# A nanobody at the strands of an opossum galectin

The target is a galectin from the opossum Monodelphis domestica, or possibly one domain of it. The site comprises strand residues near both ends of its chain, along with adjoining loop residues.

Target sequence: SLQKLEIKDLNLQPGTKIEIEGVIPPAPRHFVINCAQDHDTIGFHFNPRFNRFRDKNIIVCNFKKDDGWGNEQKDTNFPFKPGTQTKVCIDFEKTAFHVTLPNGCEIQFPNHLNLDTINLLEVKADFELRSLAFK

Starting nanobody (VHH): EVQLVESGGGLVQAGESLRLSCAASGSIAGMQAVGWYRQPPGKQREGVAAILRGGIILYAESVKGRFAISKANAKNTVYLQMNSLRPEDTAVYYCKVQTDEDSYWGQGTQVTVSS

Predicted complex (target, then binder):
Amino acid sequence: SLQKLEIKDLNLQPGTKIEIEGVIPPAPRHFVINCAQDHDTIGFHFNPRFNRFRDKNIIVCNFKKDDGWGNEQKDTNFPFKPGTQTKVCIDFEKTAFHVTLPNGCEIQFPNHLNLDTINLLEVKADFELRSLAFK
Amino acid sequence: EVQLVESGGGLVQAGESLRLSCAASGSIAGMQAVGWYRQPPGKQREGVAAILRGGIILYAESVKGRFAISKANAKNTVYLQMNSLRPEDTAVYYCKVQTDEDSYWGQGTQVTVSS
């Protein structure tokens, strides 16, 4: 079973690059990386879905404020493979989050909540964290 | 619910070493994170080093290679070995333990590095 990892009190500023490396198990359904103020205020929800709900091999990005999710942004460029080690880089900027995928392609997701800092980083579900760096 | 007491701070000259200790009132095994933060004069508190659940160790870039975090679960103690100290390492250093629910902080210990 994969355990949730939460890191609080980060106070990451715009311009921070978050490098996340880990292992995707052999039969994954999805994994989640959240960049947030707290559990109710998620500026960037990064959710690659191998097989979840009706989504198959789709990256879903969203934000959350209080109990409400925003509109999903979906991307079919899905470079994640079951049973492999992978790396995701998230650049936190004032206007947007920029994600560099393992294949070098990029996803951009607006900073809809206008967060000035990231205080909470969560890594959840089918992703075994191996390395984390803030640059 | 977890009380943390830091010790080992002091005044040292650049290039010297210090070892900080943080004694916890309860078990530190299985925590989300245990680690050290610091607050330099006139600046915001910043992360220095942490041991995450699963044994992943995280360092601030400014201390990587000079500082080493460790813990002794049997003693409920977290350590920070600080080598090759620089004046910019001057700060109040805080121990932090993060459970699944809450974060707990020590009172802080002053480290002053003179040139």

Numbering runs sequentially along each chain, without an antibody scheme. All structures and outcomes here come from computation at the interface, not from measurement. Each mutant is built on and compared with the working design, the best so far.

## The CDR loops and the target's N-terminal stretch

Q: What does R53P do in the nanobody's CDR2?

A: It is computed to be strongly unfavorable. R53 only grazes the target's Q3, K4 and L5, yet the mutant has no reliable docked position. Proline restricts the backbone, so it may distort the loop.

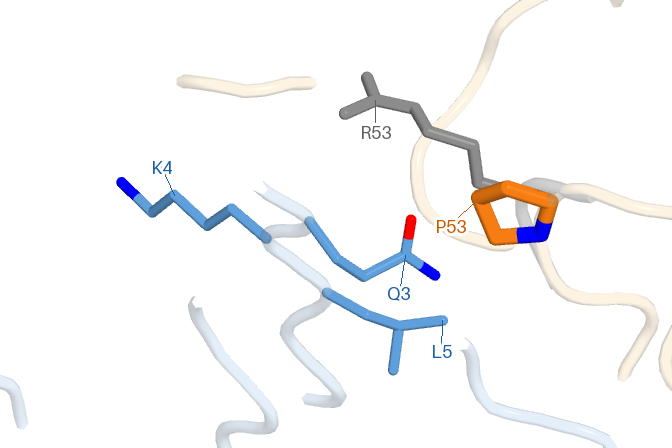
R53P near the target's Q3, K4 and L5, with the old side chain gray, the new one orange and target residues blue. Only one of the repeated predictions is pictured each time, with dashes for its possible hydrogen bonds; the text goes by what most predictions agree on, which may be fewer bonds.

Q: What follows from E101G in CDR3?

A: This substitution is computed to be favorable and enters the working design. Position 101 hydrogen-bonds to the target's K8 through its backbone, which glycine preserves. The nanobody's Q32 also gains packing against the target's E6, perhaps because a more flexible CDR3 lets the loops settle.

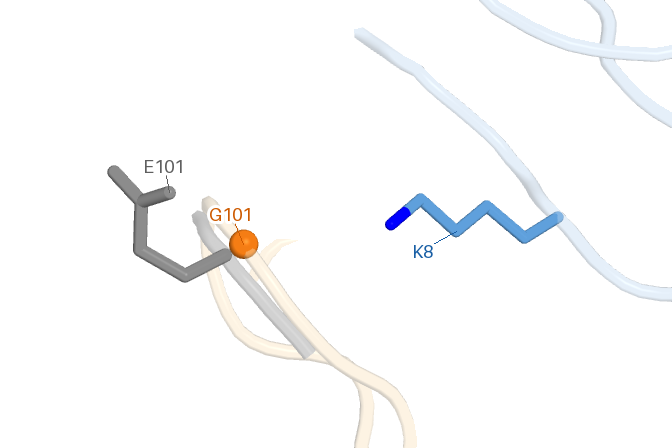
E101G beside the target's K8.

Q: How does Q32K fare in CDR1?

A: The computed effect is heavily unfavorable. Q32 hydrogen-bonds to the backbone of the target's K4 and E6 and lies against L5 and E6. With lysine, no dependable complex emerges; its charge may be ill suited to this close approach.

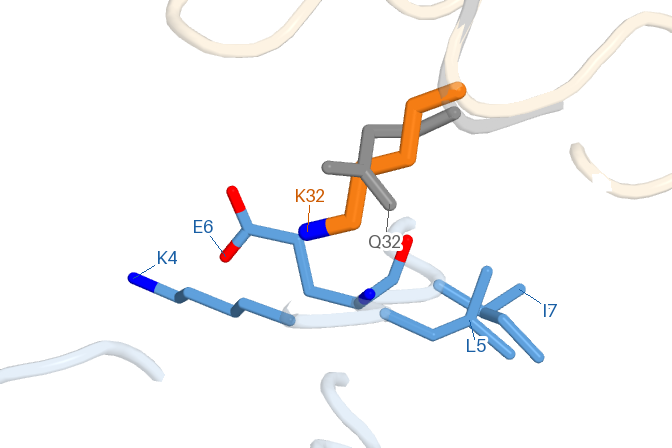
Q32K, laid onto the earlier design's pose, with the target's K4, L5, E6 and I7.

## CDR2 and its surroundings

Q: What happens with L58P?

A: The mutant is computed to be far less favorable. Proline still meets the target's L132 and F134, as leucine does, but the nanobody's Q32 loses its hydrogen bond to K4 and its packing on E6. A backbone disturbance may be shifting the whole binder.

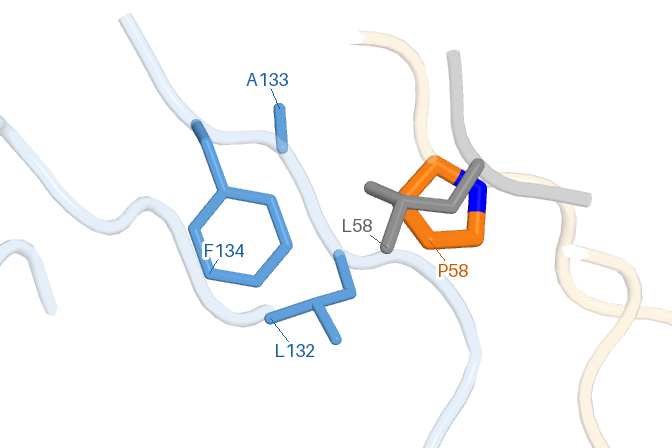
L58P with the target's L132, A133 and F134.

Q: What about L52Y/R53K/D100H/S103G, spanning CDR2 and CDR3?

A: Together they are computed to be very unfavorable. In the working design, L52 rests on the target's L5 and I7, S103 hydrogen-bonds to D9, and R53 and D100 hardly reach the target. The mutant cannot be placed with confidence. Tyrosine's bulk or the missing serine hydroxyl could matter, but neither is tested alone.

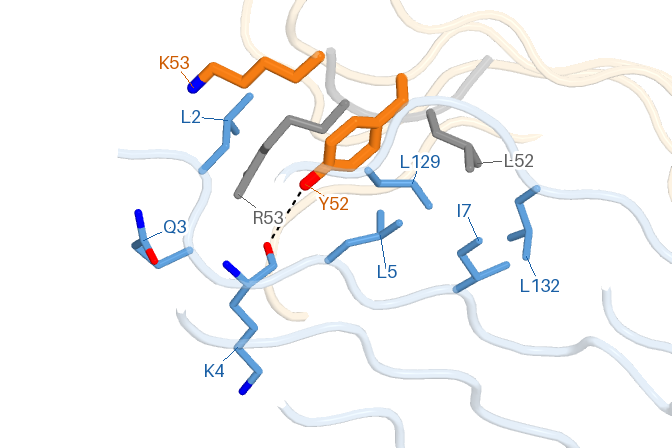
L52Y and R53K near the target's Q3, K4, L5 and I7.

Q: What is the effect of I56V?

A: Valine is computed to be favorable and is carried forward. It keeps isoleucine's contacts with the target's L129 and R130 and adds S131. Being shorter but still nonpolar, it may let CDR2 sit closer to this strand.

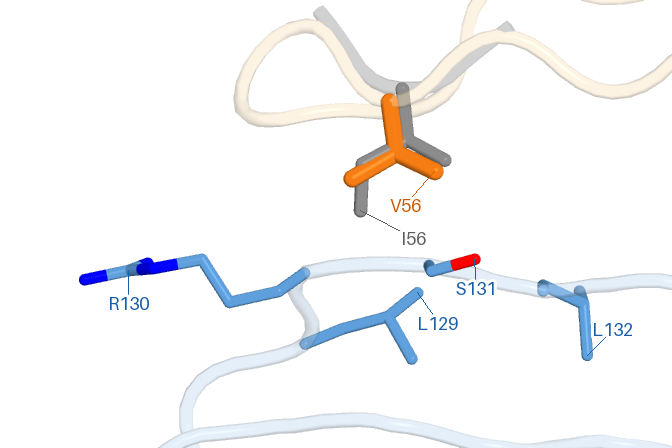
I56V against the target's L129, R130 and S131.

Q: Where does L58F lead?

A: To a result computed to be sharply unfavorable. The ring reaches the target's I7 as well as L132 and F134, but the nanobody's Y37 and S103 lose their hydrogen bonds to the target's D9. In this setting, the added packing seems to come at the expense of polar contacts.

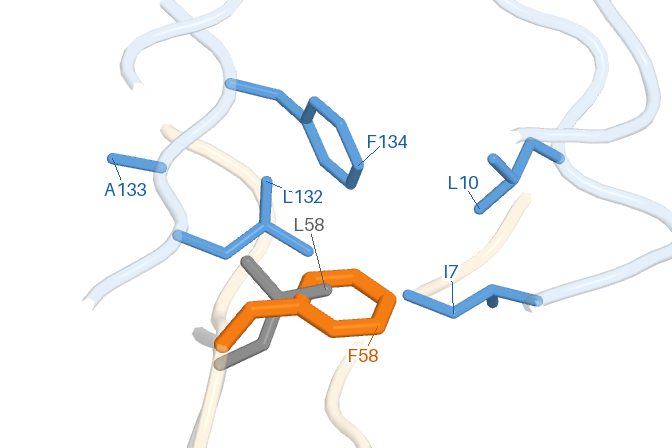
L58F among the target's I7, L10, L132 and F134.

Q: And L52I?

A: It is computed to be markedly unfavorable. Isoleucine touches the target's L5 and I7 just as leucine does, so the contacts do not explain the result.

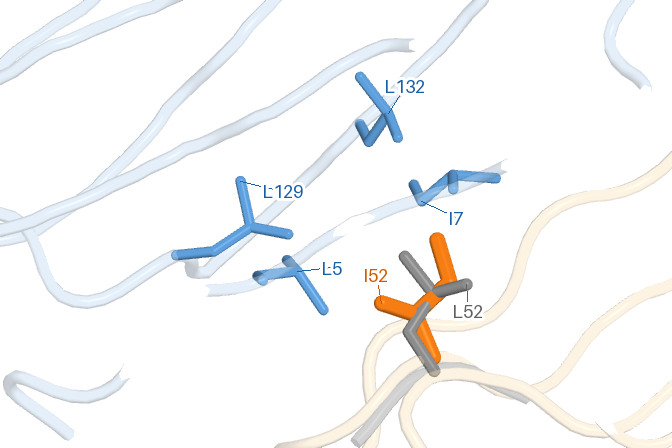
L52I beside the target's L5 and I7.

## The hydrophobic patch and its charged border

Q: What comes of Q32M/A33L/L58F/S103D, across all three CDRs?

A: The combination is computed to be favorable and becomes the working design. M32 gives up a hydrogen bond but packs against the target's L5 and E6. L33 reaches I7, where alanine has no steady contact, and F58 adds I7 and L10 to L132 and F134. D103 trades serine's hydrogen bond to D9 for a salt bridge with K8, despite D9's like charge nearby.

There are costs: the nanobody's Y37 and K96 lose hydrogen bonds to the backbone of D9 and K8, respectively, and Q98 leaves I7. No single substitution can take the credit. Since L58F alone is unfavorable, its value apparently depends on the accompanying changes.

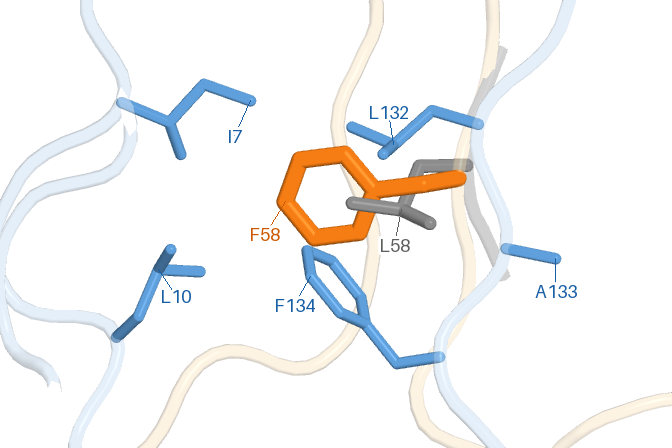
L58F with the target's I7, L10, L132 and F134.

Q: How does M32E/V56I/F58W/T99D compare?

A: It is computed to be much less favorable, and no trustworthy arrangement is found. M32, V56 and F58 all pack against the target in the working design, while T99 has no steady contact. Glutamate might repel the target's E6, or tryptophan might crowd the patch, but these effects cannot be separated.

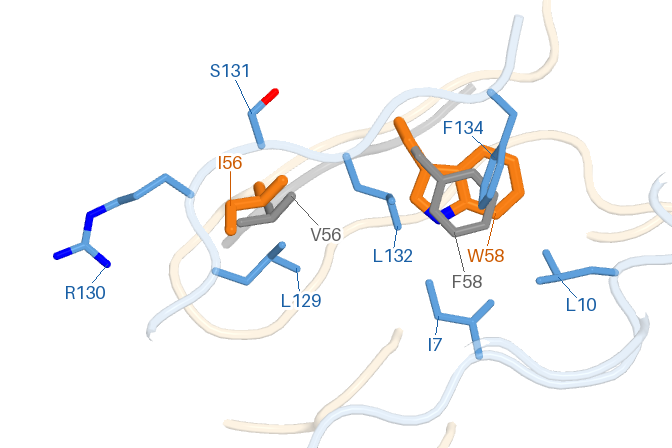
F58W and V56I near the target's I7, L10, L129, R130, S131, L132 and F134.

Q: What does V56Q bring?

A: A large, unfavorable change in the computed outcome. Valine nestles against the target's L129, R130 and S131, whereas the glutamine mutant has no convincing docked position. A longer, polar side chain probably fits this spot poorly.

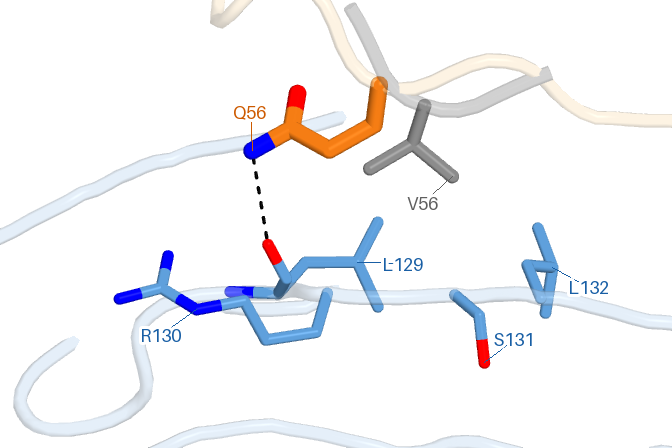
V56Q by the target's L129, R130 and S131.

Q: What about L52I/V56I/I57T/D103S?

A: This set is computed to be strongly unfavorable. I52 adds contact with the target's L5, position 57 still only brushes L132, and the nanobody's Q44, K96 and G101 gain hydrogen bonds. However, I56 loses S131, F58 loses L10, and S103 gives up the salt bridge to K8. The earlier single substitutions favor leucine at 52 and valine at 56, so both changes may contribute.

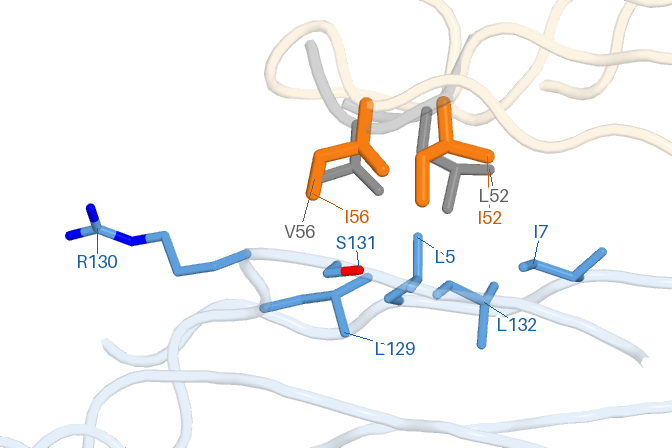
V56I and L52I with the target's L5, I7, L129, R130 and S131.

Q: What happens with K96L, at the base of CDR3?

A: Leucine is computed to be highly unfavorable. K96 forms a salt bridge with the target's D9, which an uncharged side chain cannot supply. The mutant has no reliable placement, suggesting that this pairing helps anchor the nanobody.

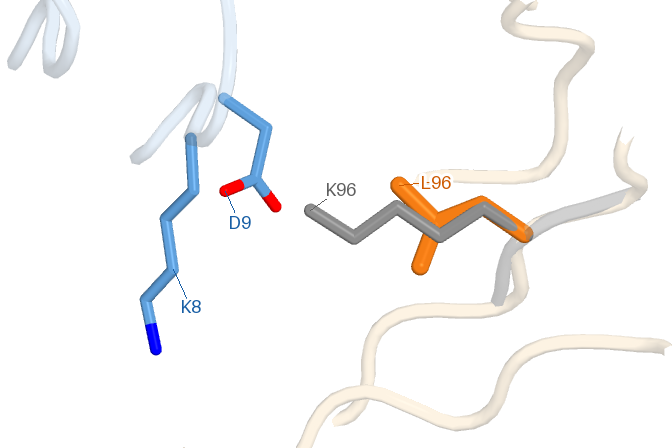
K96L, laid onto the earlier design's pose, near the target's K8 and D9.

Q: How does M32E/V56L/F58W/Q98E turn out?

A: The computed result is very unfavorable, with no credible complex. Besides altering the packing residues 32, 56 and 58, it replaces Q98, which lies against the target's K8 and hydrogen-bonds to the backbone of E6 and K8. Glutamate cannot donate hydrogen bonds as glutamine does, though that is only one possible cause.

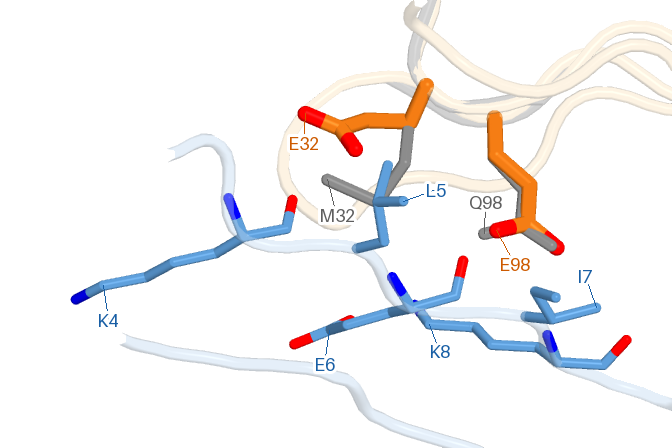
Q98E and M32E, laid onto the earlier design's pose, along the target's K4, L5, E6, I7 and K8.

Q: What is the effect of K96H?

A: Histidine is computed to be far less favorable, and the docking becomes uncertain. Shorter than lysine and mostly neutral, it probably cannot maintain the salt bridge with the target's D9.

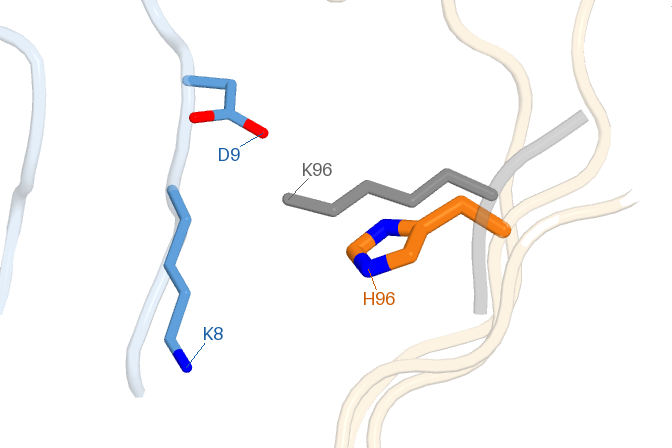
K96H near the target's K8 and D9.

## The whole interface

The best design carries Q32M/A33L/I56V/L58F/E101G/S103D. It is computed to be far more favorable than the start, and its interface is predicted with confidence.

Final nanobody: EVQLVESGGGLVQAGESLRLSCAASGSIAGMMLVGWYRQPPGKQREGVAAILRGGVIFYAESVKGRFAISKANAKNTVYLQMNSLRPEDTAVYYCKVQTDGDDYWGQGTQVTVSS

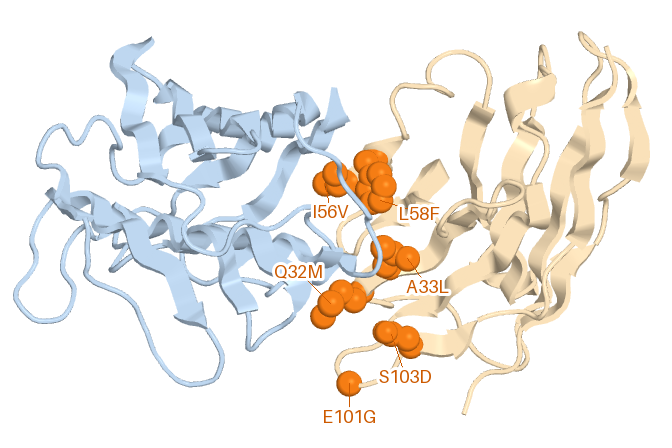
The final complex, with the target pale blue, the nanobody pale orange and side chains that differ from the start as orange spheres.

The predictions favor nonpolar cover for the target's L5, I7, L10, L132 and F134, supplied by the nanobody's M32, L33, L52 and F58. Phenylalanine at 58 is favored only together with the changes at 32, 33 and 103. Against the target's L129 to S131, a small nonpolar V56 does best.

Along the target's E6 to D9, the favored design is polar. The nanobody's K96 pairs with D9 and D103 with K8, while Q98 and Y37 hydrogen-bond to the backbone. W105 rests against D9, and position 101 does well as glycine.

The predictions argue against proline at 53 or 58, lysine at 32, isoleucine at 52, glutamine at 56, and removing the positive charge at 96. Glutamate at 32 and tryptophan at 58 are suspect too, though they appear only together and alongside other substitutions.